# Side-chain swaps in a minibinder against a DUF3817 protein

A glycine, the one residue without a side chain, sits among tryptophan, tyrosine and phenylalanine rings on our target, a DUF3817 domain-containing protein from Actinomycetes. Around it lies a helical, mostly hydrophobic surface with a lysine and an aspartate toward one end. What should a binder offer such a site?

Target sequence: MSTPETPAPADSQEPLVPLSSIQKALASYRVLAWATGLWLIALCYEMVRKYGFGDDSLSWIAVVHGWVYFAYLIATANLAVKVRWPLGRALGTLISGTVPVLGLIVEHFQTQDVKKRFGL

Starting minibinder, 90 residues: GIAKVILIAAAINLLHNAIFIKLDQEQAGPNDPVVILAKEQLEINGHLTVEIVKEIIEDDDEDEEEVEEDEELLEEFEEFHEELLEFVEQ

Computed backbone of the complex, before any changes:
């Protein structure tokens, strides 16, 4: 009789990669979370100017934020794999980067958690 | 795995970008430089996502079932990306 197997949680306390790789991934995540979050605040201002006051001179901010968020996506995914975050935590972290200020708050707590887990 | 995280997050990001392109295009017209740059960004980011995920699927030590799921999700992403490209070209 075969049974469906649920994959074991990948949330191990033991690192599967060198600690220095985790440090680099965390650094990249922190930088890009801040860059994304600050550009998101600028994007929110641009949206208010564009749709509230008919000023579309700031539309280029959306293009810059799109590129910065894409880099953030890659950095967050890389960190999530290295520290073995569950899919939901990784997605929640990425989604928080789409809400003004929330992504910066989440970055603080995720950084503290990773530092605590790996003795950094 | 990482392929699923990237594909889902990229799909959300591309959809977000396509909606703003459409709104900007209707206000500023299709020849506005920012609209043109945003359309190119949408195209490039979609292709980069596919290339990154293909390498991840090929290089990861995943079981056969997980590889199949990731490849199916990748195909769905490619179709979604093409639909977004068509949407912004209307």
């Amino acid at each position: 009789m075969s049974t469906p197997e649920t994959p074991a949680p990948a949330d191990s306390q033991e690192p599967l990669v060198p600690l220095s790789s985790i440090q680099k991934a965390l650094a990249s995540y922190r930088v890009l979370a801040w860059a994304t979050g600050l550009w998101l605040i600028a994007l929110c201002y641009e949206m208010v100017r564009k749709y509230g006051f008919g000023d579309d001179s700031l539309s280029w901010i959306a293009v810059v934020h799109g590129w910065v968020y894409f880099a953030y996506l890659i950095a967050t995914a890389n960190l999530a794999v290295k520290v073995r975050w569950p899919l939901g935590r990784a997605l929640g972290t990425l989604i928080s980067g789409t809400v003004p200020v929330l992504g910066l708050i989440v970055e603080h707590f995720q950084t503290q958690d990773v530092k605590k887990r790996f003795g950094l | 795995g990482i392929a699923k995280v990237i594909l889902i997050a990229a799909a959300i990001n591309l959809l977000h970008n396509a909606i703003f392109i459409k709104l900007d295009q209707e206000q500023a017209g299709p020849n506005d430089p920012v609209v043109i740059l945003a359309k190119e960004q949408l195209e490039i980011n979609g292709h980069l996502t596919v290339e990154i995920v293909k390498e991840i699927i090929e290089d990861d030590d995943e079981d056969e079932e997980e590889v199949e799921e990731d490849e199916e999700l990748l195909e769905e992403f490619e179709e979604f990306h093409e639909e977004l490209l068509e949407f912004v070209e209307q």

The binder lays its first two helices against this surface. All structures and binding effects here come from computation rather than experiment. Each mutant is made from the running best and compared with it, and its swaps carry forward only if it takes that place.

## 1. V34I

What does one extra carbon do in V34I, on the binder's second helix?

Result: Computed binding stays about the same. Like valine, isoleucine rests against target Ser59 and Trp60, so the added carbon seems to find little new to do. The starting design remains the running best.

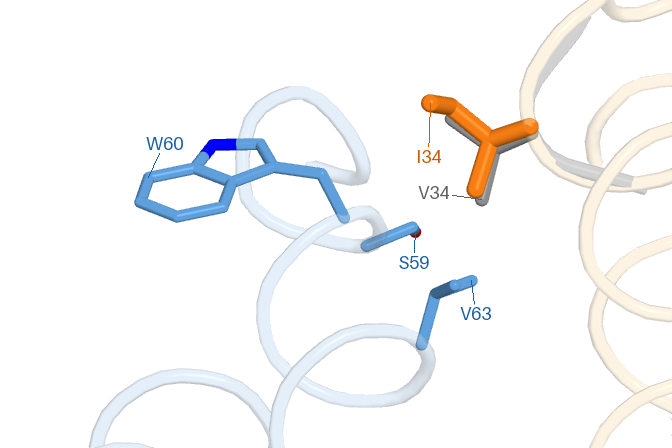
V34I beside target Ser59, Trp60 and Val63, with the old side chain gray, the new one orange and target residues blue. Here and below, any dashes link polar atoms that lie close in one sampled model; the text goes by what most predictions agree on, which may be fewer bonds.

## 2. A10I

What happens when A10I puts a larger, branched side chain on the first helix?

Result: Predicted affinity holds level, and the swap is not kept. Alanine only grazes target Leu73, while isoleucine lies against both Leu73 and Phe70. More hydrophobic contact does not automatically make a better design.

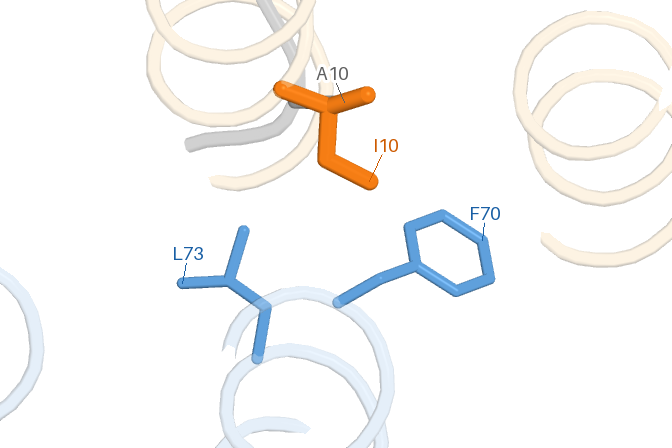
A10I with target Phe70 and Leu73.

## 3. E62D

How does the design respond to E62D, which shortens an acidic side chain in a binder loop?

Result: The modelled interaction is essentially unchanged. Neither residue keeps in touch with the target, and the charge is preserved, which probably explains the tie. The binder keeps Glu62.

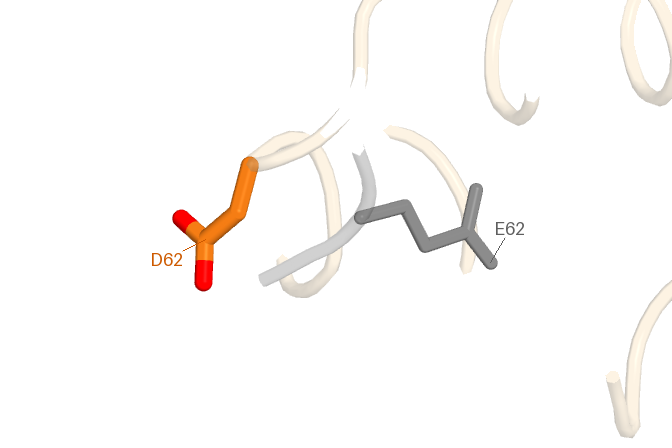
E62D, with the old binder laid onto the new pose and no target residue near enough to draw.

## 4. Q41M

What follows when Q41M trades an amide on the second helix for a flexible thioether?

Result: Predicted affinity falls. Binder Gln41 fits against target Val63, Gly66 and Trp67 and hydrogen-bonds to the Val63 backbone. Methionine cannot donate such a bond, a plausible cause, but the mutant cannot be placed reliably on the target, so its contacts are unknown.

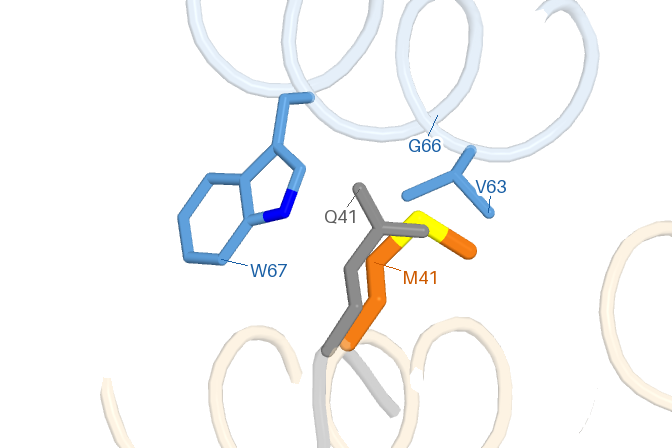
Q41M with target Val63, Gly66 and Trp67.

## 5. Q41Y

And Q41Y, which offers a ring and a hydroxyl at the same position?

Result: This mutant scores below the running best, and its binding geometry is uncertain. Tyrosine can form hydrogen bonds, but its hydroxyl sits at the end of a rigid ring, perhaps poorly placed to reach the target backbone as glutamine does.

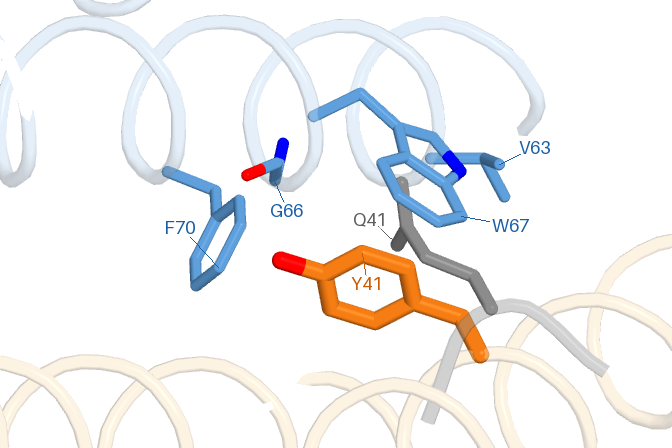
Q41Y with target Val63, Gly66, Trp67 and Phe70.

## 6. D24Y

What comes of D24Y, exchanging a negative charge on the first helix for an aromatic ring?

Result: Computed binding goes down. Binder Asp24 forms a salt bridge with target Lys50, which neutral tyrosine cannot reproduce. That loss is a likely explanation, though no dependable model of the mutant complex emerges. Asp24 stays.

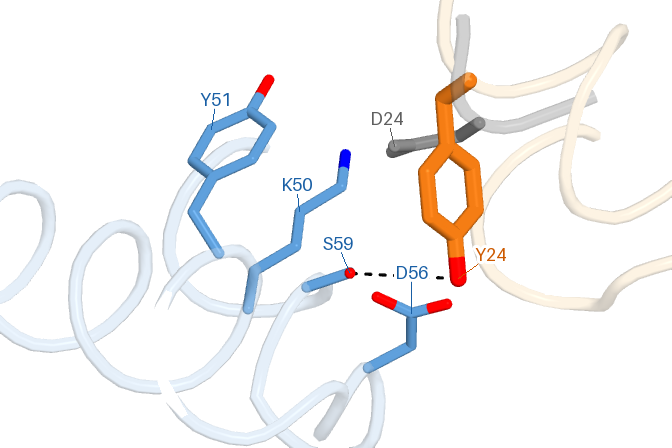
D24Y with target Lys50, Tyr51, Asp56 and Ser59.

## 7. Q41W

How does the largest side chain fare on the second helix, in Q41W?

Result: The modelled interaction gets weaker, and where the mutant sits is unresolved. The indole may be too bulky for glutamine's place beside target Gly66. Taken together, methionine, tyrosine and tryptophan suggest that this position prefers a slim side chain with a polar tip.

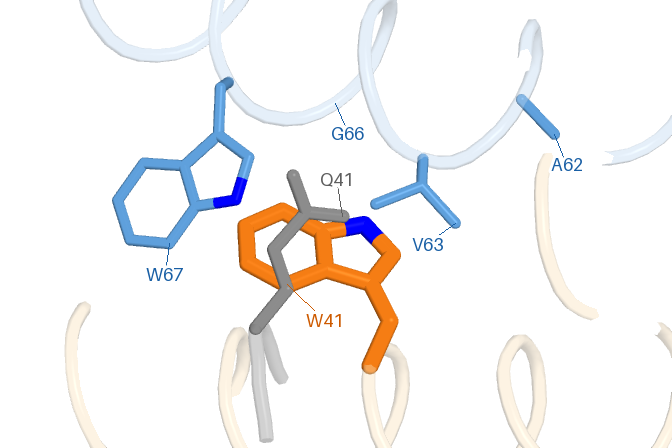
Q41W with target Ala62, Val63, Gly66 and Trp67.

## 8. A28L

What would you expect from A28L, which adds hydrophobic bulk late in the first helix?

Result: Predicted affinity rises sharply, and this mutant becomes the running best. Alanine hardly reaches target Asp56, whereas leucine settles against it. Elsewhere, binder Ile52 gains contact with target Phe70. Leucine cannot pair with a charge, so the benefit may come from a closer fit at the edge of the site and a small shift in how the binder sits.

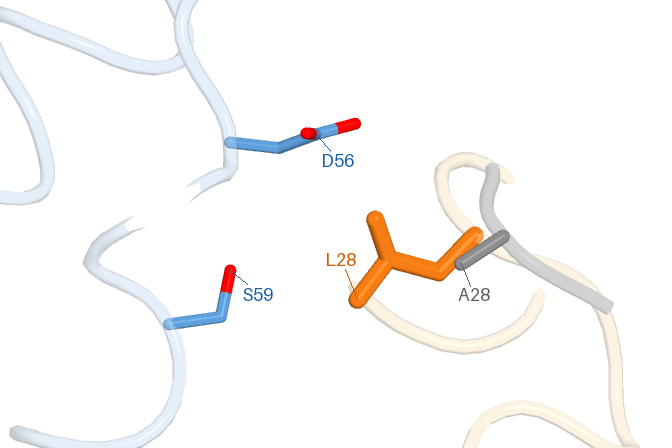
A28L with target Asp56 and Ser59.

## 9. V34I

With Leu28 now in the binder, what does V34I do?

Result: Computed binding goes down, so valine stays. Either side chain meets target Ser59 and Trp60, and the contacts do not explain the drop. Notice that the same swap is neutral in the starting design: its effect depends on the surrounding sequence.

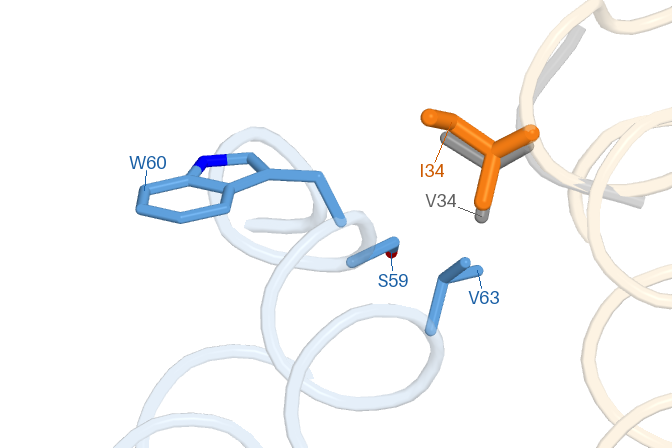
V34I with target Ser59, Trp60 and Val63.

## 10. N45Q

What if N45Q lengthens an amide side chain on the second helix?

Result: The mutant scores below the running best and is set aside. Asparagine touches target Phe70; glutamine keeps that contact, adds Trp67 and hydrogen-bonds to the Gly66 backbone. Binder Leu48 also reaches Trp67. However, binder Val5, Ile12 and Ile52 lose target Leu91, Ile95 and Phe70, respectively, and those losses may outweigh the local gains.

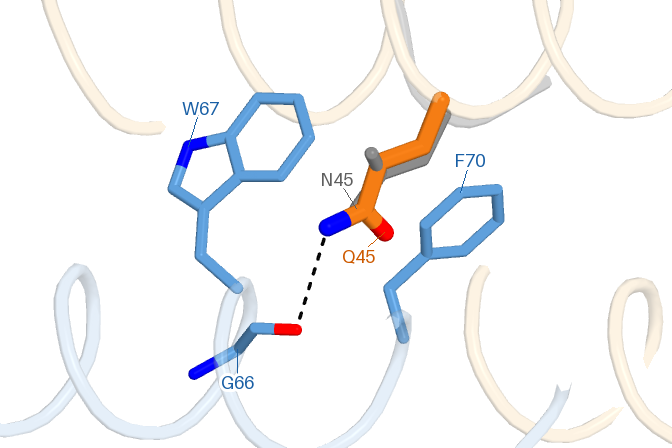
N45Q with target Gly66, Trp67 and Phe70.

## 11. N17Q

How does the same lengthening play out on the first helix, in N17Q?

Result: Predicted affinity is about the same, and the binder keeps Asn17. Asparagine has no lasting contact with the target, and glutamine merely brushes Gly66. Binder Ile12 loses target Ile95, with no evident net cost.

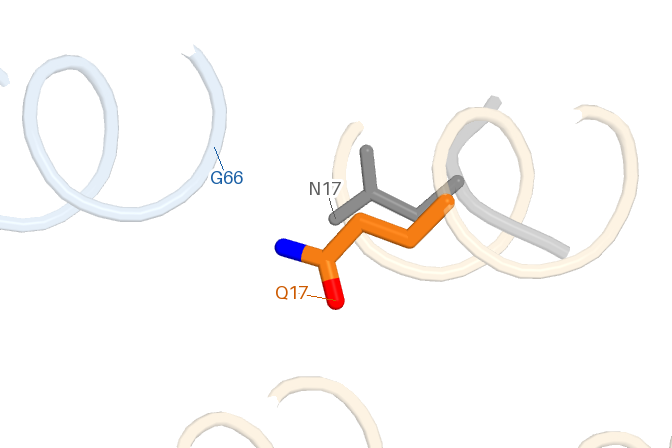
N17Q with target Gly66.

## 12. V34I, N45Q and D61E

What happens when V34I and N45Q on the second helix arrive together with D61E in a binder loop?

Result: The modelled interaction gets stronger, and all three swaps enter the running best. Ile34 retains target Ser59 and Trp60. Gln45 again bonds to the target's Gly66 backbone and lies against Trp67 and Phe70. Binder Leu48 gains Trp67, and binder Ile52 loses Phe70. Neither acid at position 61 engages the target steadily.

This time the contacts of binder Val5 and Ile12 are not lost, which may help. Yet V34I and N45Q each lower predicted affinity alone, and D61E is untested alone, so no single swap earns the credit.

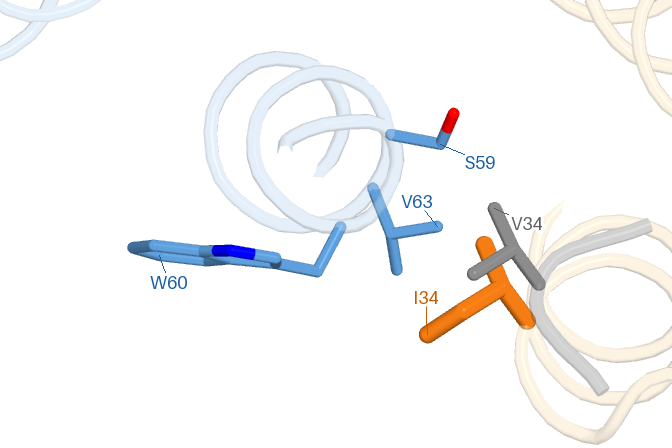
V34I with target Ser59, Trp60 and Val63.

## 13. A38V

Where does A38V, adding two methyl groups on the second helix, leave the design?

Result: Predicted affinity falls, so Ala38 stays. Valine, like alanine, only skims target Val63, while binder Gln41 loses its close fit against that residue. Binder Val5 trades target Leu91 for Ala77, and binder Gln27 trades target Lys50 for Tyr51. The branched side chain may be nudging the whole interface.

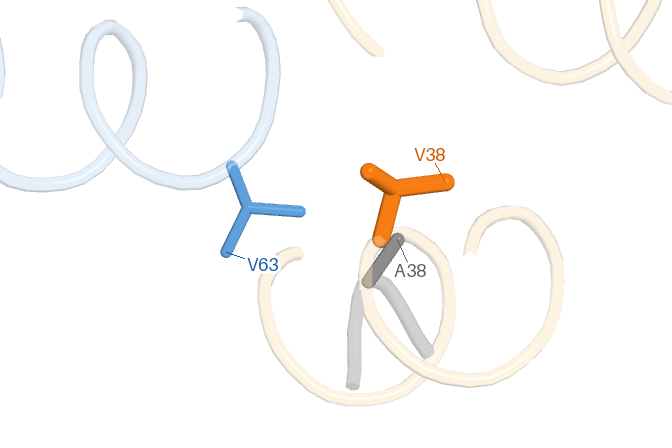
A38V with target Val63.

## 14. N13H

What does N13H bring by replacing a first-helix amide with an imidazole ring?

Result: Computed binding goes up, and His13 joins the running best. Asparagine leans on target Tyr69. Histidine keeps that contact, nestles against Gly66 and hydrogen-bonds to its backbone. Glycine leaves the main chain unusually accessible, and a flat, polar ring appears well suited to that opening.

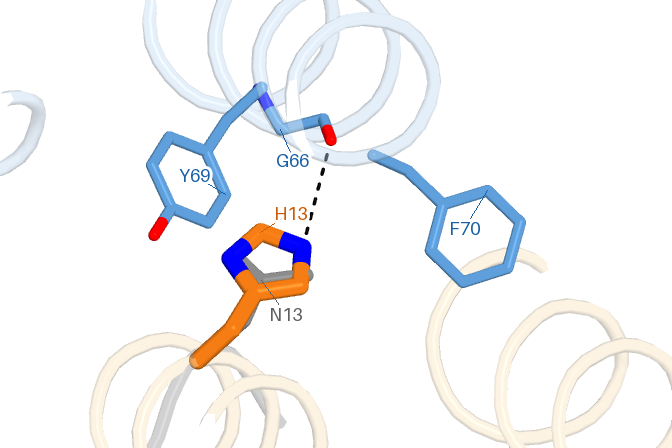
N13H with target Gly66, Tyr69 and Phe70.

## 15. Q41E

What about Q41E, which turns a second-helix amide into an acid of similar shape?

Result: The mutant scores level with the running best, which keeps Gln41. Glutamate still fits against target Val63, Gly66 and Trp67, while the backbone hydrogen bond moves from Val63 to Trp67. This supports the idea that a slim shape and a polar tip matter more here than the amide itself.

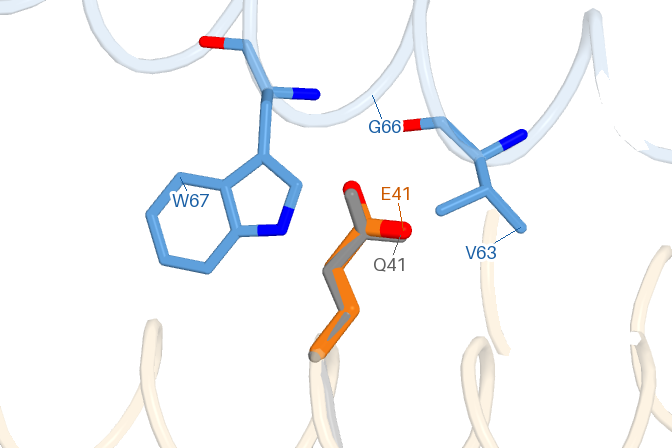
Q41E with target Val63, Gly66 and Trp67.

## 16. H13N, L28V and I34V

How does the binder fare with three smaller side chains across its two contacting helices, through H13N, L28V and I34V?

Result: The modelled interaction gets much weaker, and none is kept. Asn13 holds target Tyr69 but gives up both the contact and the hydrogen bond with Gly66. Val28 still meets target Asp56, and Val34 still meets Ser59 and Trp60. Given the earlier N13H result, losing histidine probably contributes, but the shares of the three swaps cannot be separated.

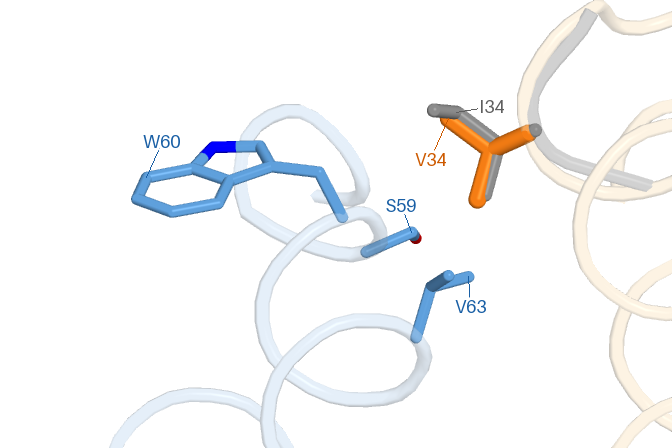
I34V with target Ser59, Trp60 and Val63.

## 17. A10L

What do you predict for A10L, which places leucine on the first helix?

Result: Computed binding goes down, and Ala10 remains. Leucine turns alanine's faint touch on target Leu73 into fuller contact with Leu73 and Phe70. Isoleucine reaches the same residues in the starting design without a penalty, so the contacts do not explain the decline. Side-chain shape or the intervening swaps may matter.

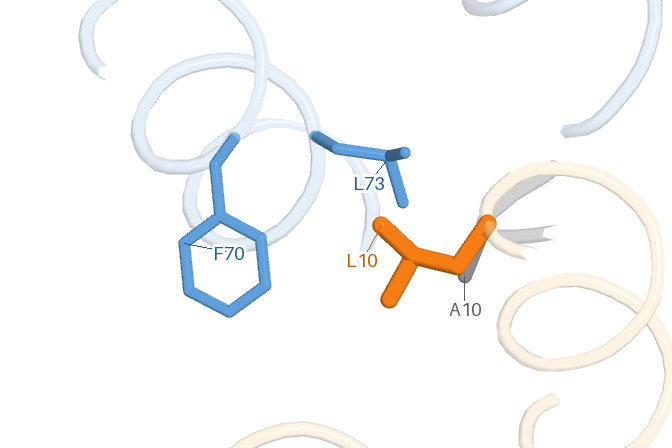
A10L with target Phe70 and Leu73.

## What this target wants

The overall best is mutant 14, carrying N13H, A28L, V34I, N45Q and D61E. Its predicted binding is far stronger than that of the starting design, and its interface is modelled with confidence.

Final sequence: GIAKVILIAAAIHLLHNAIFIKLDQEQLGPNDPIVILAKEQLEIQGHLTVEIVKEIIEDDEEDEEEVEEDEELLEEFEEFHEELLEFVEQ

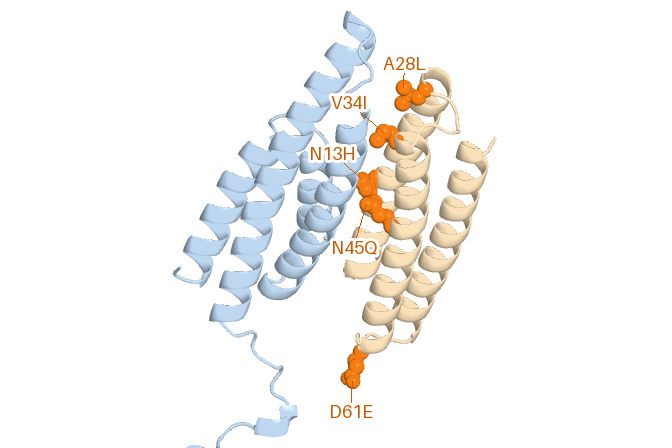
The whole final complex, with the target pale blue, the binder pale orange and side chains that differ from the start as orange spheres.

The predictions favor a binder with a broad aliphatic face. On the first helix, Ile2, Val5, Ile6, Ile8 and Ala9 cover target Leu73, Ala77, Val81, Leu87, Ala90, Leu91 and Leu94, while the binder's aromatic Phe20 meets Met47. On the second, Leu37, Ile44, Leu48 and Ile52 cover target Val63, Trp67, Phe70 and Ile74. No swap tests these positions, so their roles rest on modelled contacts alone.

Around target Gly66, the predictions favor polar side chains that reach the backbone: histidine at binder position 13, and glutamine or glutamate at 41. Binder Gln45 bonds there too, but like Ile34 it is favored only in the combination that includes Glu61. At the charged end of the site, the preferred binder residues are Asp24, paired with target Lys50, and Leu28, resting against target Asp56.

The computed results argue against methionine or large aromatic rings at binder position 41, tyrosine at 24, and shrinking 13, 28 and 34 together. They also favor leaving alanine at 10 and 38, where the larger side chains tried either change little or lower predicted affinity.